# Fitting a nanobody to 2'-5' RNA ligase

This site on 2'-5' RNA ligase posed a problem of mixed chemistry. Acidic side chains lay among valines, prolines and other nonpolar residues, so a binder had to cover greasy surface while accommodating charges that are costly to take out of water. Every structure and outcome here reflects a computational prediction of the interface, not an experiment.

Target sequence: MSDVYELTVTVDLREGLSEQQLAELRWHLGLGPQPGHLTAVTDFPCVVVDEDGVPRIENEPRPLLAGSGPARRTTGALCSALAARDGLPGGGWALTSRTEIHPDETEEVGALLRWLAEHAHDTLRREDGTVRLGHYRACEDPEPNALEVRVRDGRVNLTEALLPRSR

Starting nanobody: EVQLVESGGGVVQPGGSLRLSCAASGFTIRKFRLHWYRQAAGIERELIASINRSGFTNYVDSVKGRFTISRDNSENTMYLQMNSLRAEDTGLYYCAANLPIRGSGTALLYWGQGTLVTVSS

Predicted structure:
Amino acid sequence: MSDVYELTVTVDLREGLSEQQLAELRWHLGLGPQPGHLTAVTDFPCVVVDEDGVPRIENEPRPLLAGSGPARRTTGALCSALAARDGLPGGGWALTSRTEIHPDETEEVGALLRWLAEHAHDTLRREDGTVRLGHYRACEDPEPNALEVRVRDGRVNLTEALLPRSR
Amino acid sequence: EVQLVESGGGVVQPGGSLRLSCAASGFTIRKFRLHWYRQAAGIERELIASINRSGFTNYVDSVKGRFTISRDNSENTMYLQMNSLRAEDTGLYYCAANLPIRGSGTALLYWGQGTLVTVSS
Repeated sequence: MSDVYELTVTVDLREGLSEQQLAELRWHLGLGPQPGHLTAVTDFPCVVVDEDGVPRIENEPRPLLAGSGPARRTTGALCSALAARDGLPGGGWALTSRTEIHPDETEEVGALLRWLAEHAHDTLRREDGTVRLGHYRACEDPEPNALEVRVRDGRVNLTEALLPRSR
Repeated sequence: EVQLVESGGGVVQPGGSLRLSCAASGFTIRKFRLHWYRQAAGIERELIASINRSGFTNYVDSVKGRFTISRDNSENTMYLQMNSLRAEDTGLYYCAANLPIRGSGTALLYWGQGTLVTVSS
């Protein structure tokens, strides 16, 4: 059973992100504390089972692209980095993240990928509106093919691809 | 308490149609991935259709083009429209919701009791 996917995000982000947007992004990358307000991804539903054994639905924000330490299902290190593009054309920010994600996370991860595409450096947007953000693959496939992560018209192909299929 | 209740099963002729309903209580379905499973006698329960939070759907090959999963978040209900039914579609049909657990790396899969669909000539 392979329920874990390697997700590699590589994208340049536009100049002019607000301090709140950068703080939220850094938190998602594991590079800073959670800010007081969330705007990029606000919906983190989860089930809490209290002392009485009764399940309740709560909102539990968590960083979505925080890569660190050795990979658990693949080789190498997981990582996340955000660097200012000082002195480069168009300025902005360079983002690289290598993480391992579970299909149960794809709705929230997809929302963050949509937000990244919305704020991508203009040179990354294709004529049809598509932004390419990186690649994903199943960690335990014997012959893995990395598939491109794309966002077009608010749709993230990764969230569609990681729905259960035939068995 | 979290509950899923299926309805709409019955006996139908080959080529016929049925619409199954899955009414949820104790949580709002809007935020979660939902599924239909079926189980024929003597066989393991199999996933046949899924719908994510954004409304995108996926199906196993044996039902593609014949079955349609949908959700009505305002009625807190999921549906399975089954057309062009065949004898091999006979079985117990379950709805399920995948509910992530706070602070855990796992999700609970909550099941209904099932509704029986029999396709016979």

Numbering runs sequentially along each chain and follows no antibody scheme. Each variant was built on and compared with the best design so far, called the working design.

## 1. N58D

Binder N58, in CDR2, lay against target L163 and R165 and hydrogen-bonded to the P164 backbone. With aspartate there, the modelled interface deteriorated. No reliable pose emerged, but aspartate's inability to donate a side-chain hydrogen bond may have mattered.

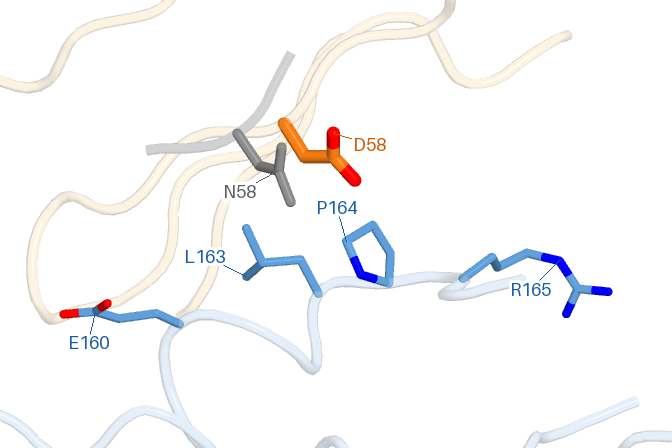
N58D beside target E160, L163, P164 and R165, with the old side chain gray, the new one orange and target residues blue. Dashes in these pictures mark polar contacts in a single prediction; the discussion ignores those that don't recur across predictions.

## 2. H35F, R53W and T57L

In CDR1, H35 rested on target P164. In CDR2, R53 formed salt bridges with target E107 and E108, while T57 grazed target L163. The modelled interface deteriorated when all three changed. The binder's placement became uncertain, and although lost charge pairing was a plausible cause, no substitution could be singled out.

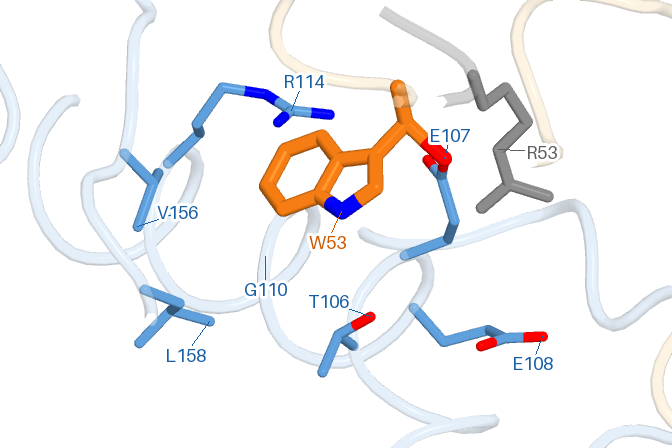
R53W near target E107, E108 and R114.

## 3. K31Y

K31 in CDR1 touched target P45 and made a salt bridge with D43. Tyrosine improved the modelled interface, and this variant became the working design. In a shifted pose, Y31 touched both residues and also reached target I57, while binder R30 took over the salt bridge. The ring probably covered this nonpolar patch better than lysine.

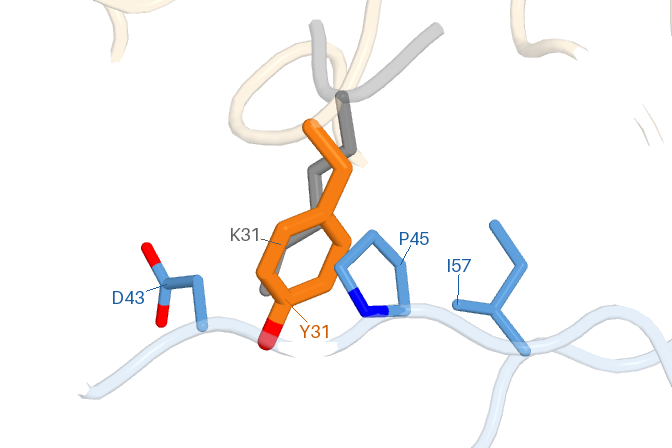
K31Y with target D43, P45 and I57.

## 4. Y31K, R33G and R53P

Binder Y31 covered target D43, P45 and I57, binder R33 touched target L163, and binder R53 engaged target D43, P45, E107 and E108. Replacing them together made the modelled interface deteriorate. Without a dependable pose, the lost ring, the two lost arginines and altered loop flexibility all remained possible explanations.

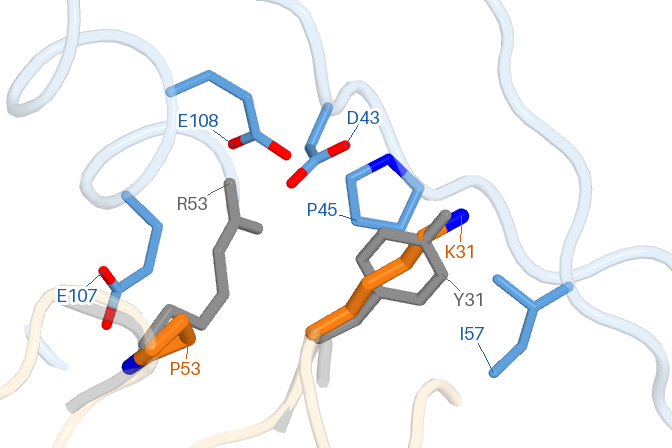
Y31K and R53P laid onto the earlier design's pose, near target D43, P45, I57, E107 and E108.

## 5. F56Q

The ring of F56 in CDR2 leaned on target R155. The modelled interface deteriorated sharply with glutamine, and the binder could not be placed with confidence. This stretch of CDR2 may have needed an aromatic surface against the arginine.

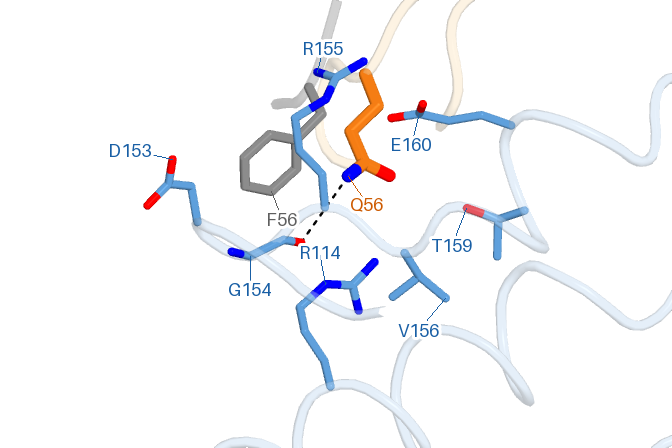
F56Q among target R155, T159 and E160.

## 6. F56D, T57Y and L109E

Binder F56 contacted target R155, its neighbor T57 had no consistent partner, and L109 in CDR3 brushed target S166. Together the substitutions improved the modelled interface, and all were carried forward.

Binder Y57 now lay against target R155 and hydrogen-bonded to it. Binder D56 hydrogen-bonded to target T159, though close to the like charge of E160. Tyrosine may have taken over the aromatic role, but no substitution was tested alone. Binder E109 made no steady contact.

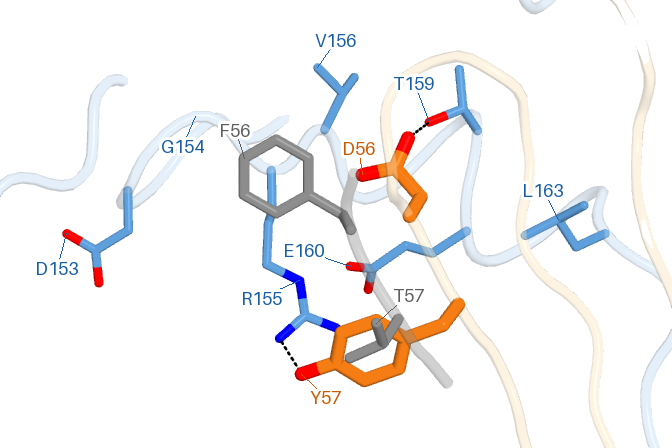
F56D and T57Y with target R155, T159 and E160.

## 7. N58W

By now binder N58 only skimmed target E160, L163 and R165. The modelled interface improved with tryptophan, which joined the working design. W58 settled against target L163 and P164, suggesting that a broad ring suited this nonpolar helical surface. Elsewhere, binder R53 regained a salt bridge to target E107, while binder R30 lost its bridge to target D43.

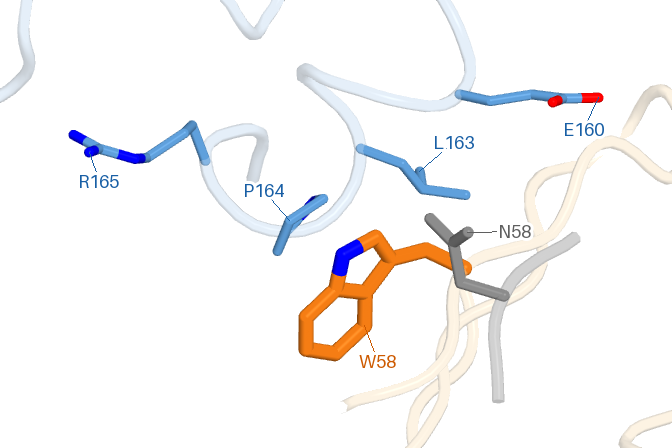
N58W beside target E160, L163, P164 and R165.

## 8. R33K, N52S and R102Q

Binder R33 hydrogen-bonded to the target D104 backbone, and binder N52 touched target E107. R102 in CDR3 paired its backbone with target V47 and formed salt bridges with E58 and E60. A large deterioration of the modelled interface followed.

In a shifted pose, K33 met target E107 and A161, while S52 and Q102 made only glancing contacts. Losing the CDR3 hold on the target strand was a likely contributor, though it was not isolated.

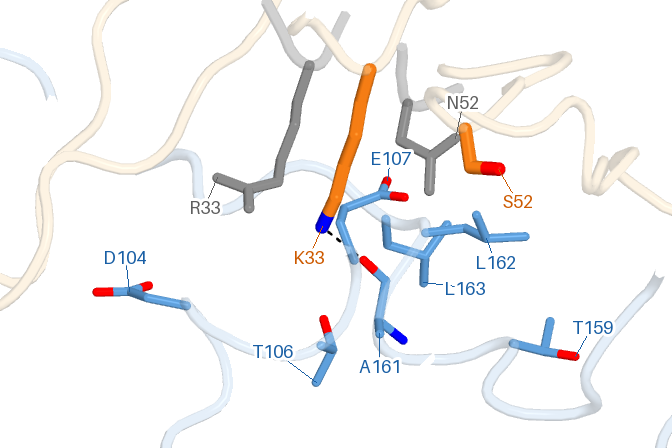
R33K and N52S near target D104, E107, A161 and L162.

## 9. R33N, P100N and I101P

Binder R33 contacted target D104 and S166. In CDR3, P100 shared a backbone hydrogen bond with target V47, which I101 also touched. Here the modelled interface deteriorated greatly. The binder moved, N33 met target P164, and both new CDR3 residues lost target V47. Relocating the proline may have reshaped the loop, although the lost arginine could also have mattered.

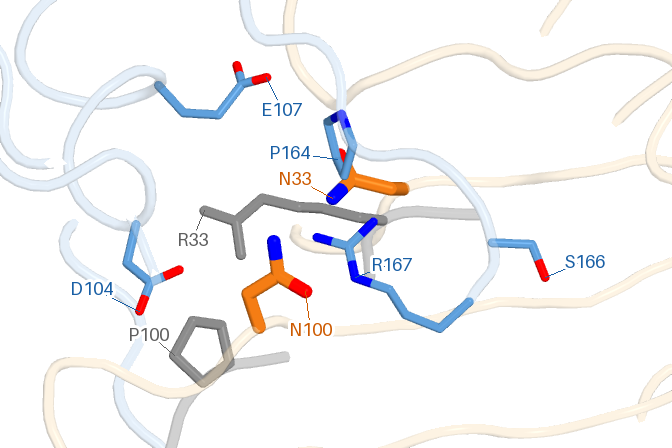
R33N and P100N near target D104, P164 and S166.

## 10. Y31V, S50V and N98P

Binder Y31 covered target P45 and I57, S50 in CDR2 touched target L163, and N98 in CDR3 met target R167. This combination caused the modelled interface to deteriorate markedly. As the pose shifted, V31 touched target D43 and P45 but not I57, V50 made only faint contact, and P98 had no steady partner. Shorter reach or a constrained backbone might have been responsible.

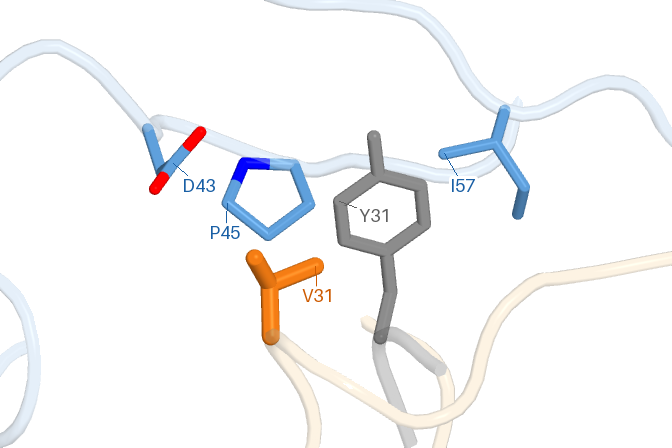
Y31V with target D43, P45 and I57.

## 11. R53N

Binder R53 bridged to target E107 and E108, hydrogen-bonded to the D43 backbone and lay against P45. With asparagine, the modelled interface deteriorated severely. N53 retained only its packing against target E107. A short, neutral side chain apparently could neither span these partners nor complement their charge.

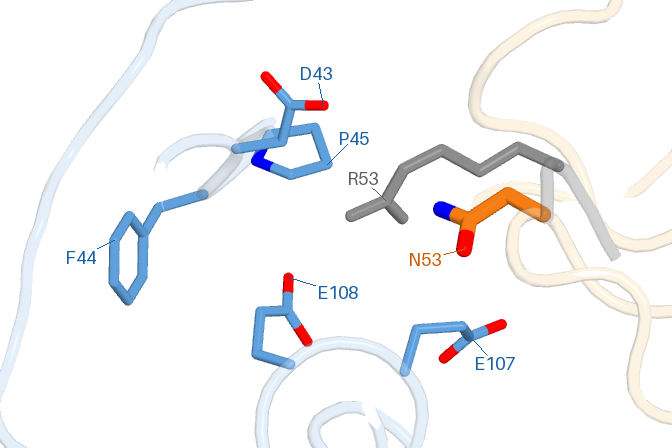
R53N among target D43, P45, E107 and E108.

## 12. W58D

Binder W58 lay across target L163 and P164. Exchanging it for aspartate brought a steep deterioration in the modelled interface. D58 scarcely reached target E160, L163 and R165. Aspartate had now fared worse than both asparagine and tryptophan, probably because it offered little nonpolar surface and placed a negative charge near target E160.

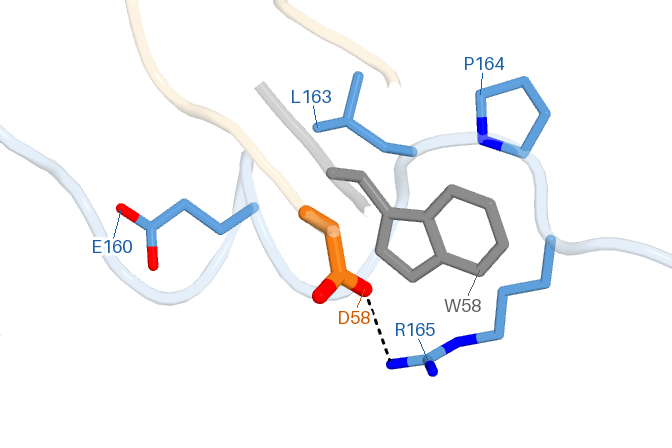
W58D beside target E160, L163, P164 and R165.

## 13. R53L

Binder R53 linked target D43 and P45 with the acidic pair E107 and E108. The modelled interface deteriorated heavily with leucine. The pose shifted, and L53 touched only target E107. Taken with the asparagine variant, this suggested that arginine's length, charge and hydrogen bonding mattered more than packing alone.

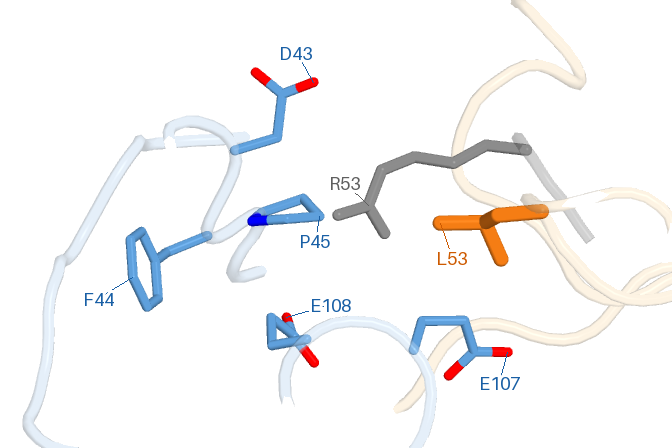
R53L among target D43, P45, E107 and E108.

## 14. L108K

L108 in CDR3 nestled against target V47 and P55. When lysine took its place, the modelled interface deteriorated. K108 found no lasting contact, presumably because its charged tip preferred water to this nonpolar patch.

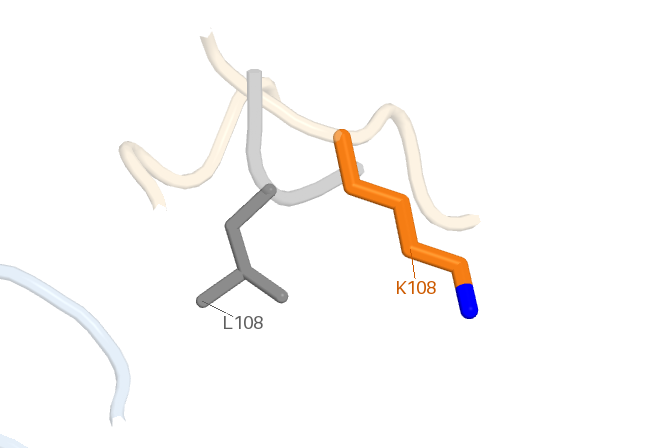
L108K with the old binder laid onto the new pose, and no target residue near enough to draw.

## 15. S50Y

The small side chain of binder S50 sat against target L163. Tyrosine made the modelled interface deteriorate substantially. In the altered pose, Y50 merely grazed target E160, and binder framework residue L47 lost target P164. There was probably too little room for a ring.

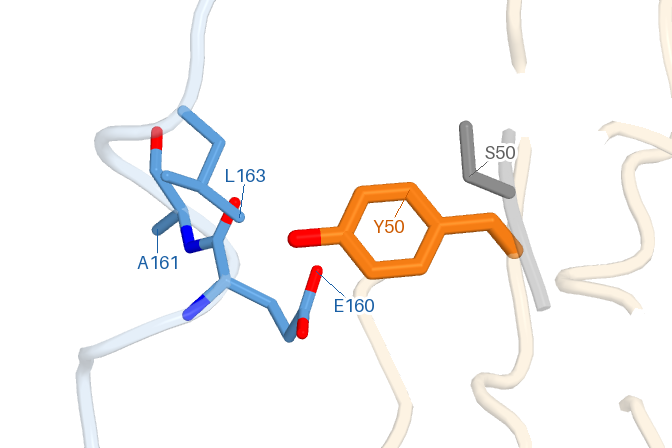
S50Y near target E160, A161 and L163.

## 16. N52D

N52 in CDR2 rested against target E107. The modelled interface deteriorated strongly with aspartate. D52 touched target E107 and L162, but now placed one carboxylate beside another. Since the substitution hardly changed size, charge repulsion was the likeliest explanation.

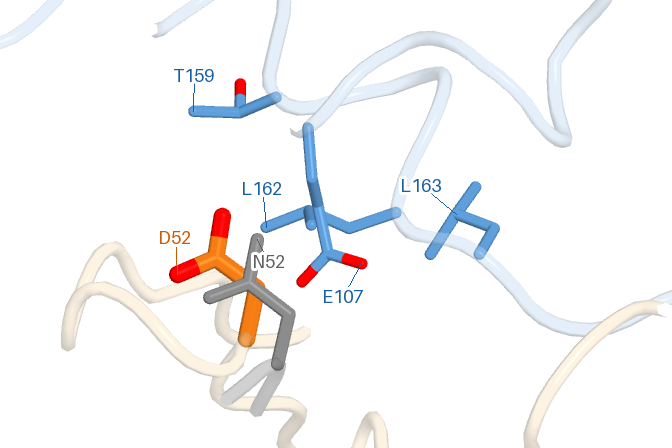
N52D near target E107, T159, L162 and L163.

## What this target wants from a binder

The best design was variant 7, carrying K31Y, F56D, T57Y, N58W and L109E. Its interface was confidently predicted and greatly improved over that of the start.

Final sequence: EVQLVESGGGVVQPGGSLRLSCAASGFTIRYFRLHWYRQAAGIERELIASINRSGDYWYVDSVKGRFTISRDNSENTMYLQMNSLRAEDTGLYYCAANLPIRGSGTALEYWGQGTLVTVSS

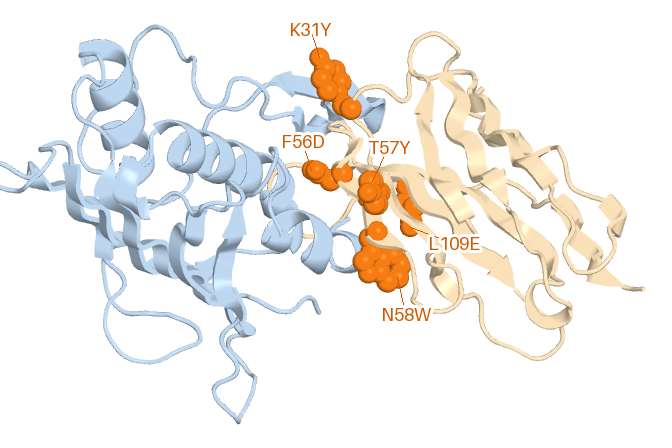
The whole final complex, with the target pale blue, the binder pale orange and side chains that differ from the start as orange spheres.

The predictions favored aromatic side chains on two nonpolar patches: binder Y31 on target P45 and I57, and binder W58 on target L163 and P164. They also favored binder R53 against target E107 and E108, a neutral residue at binder position 52, a small one at 50 and a nonpolar one at 108.

Support was less direct for a ring at binder position 56 or 57 facing target R155. The same was true of the backbone pairing of binder P100 and R102 with target V47, and of that arginine's salt bridges to target E58 and E60, since these CDR3 residues changed only in combinations.

The predictions argued against replacing binder R53, adding bulk at 50, putting lysine at 108 or placing aspartate at 52 or 58. Aspartate at 56 was tolerated in a design that also carried Y57, so the cost of a negative charge appeared to depend on its neighbors.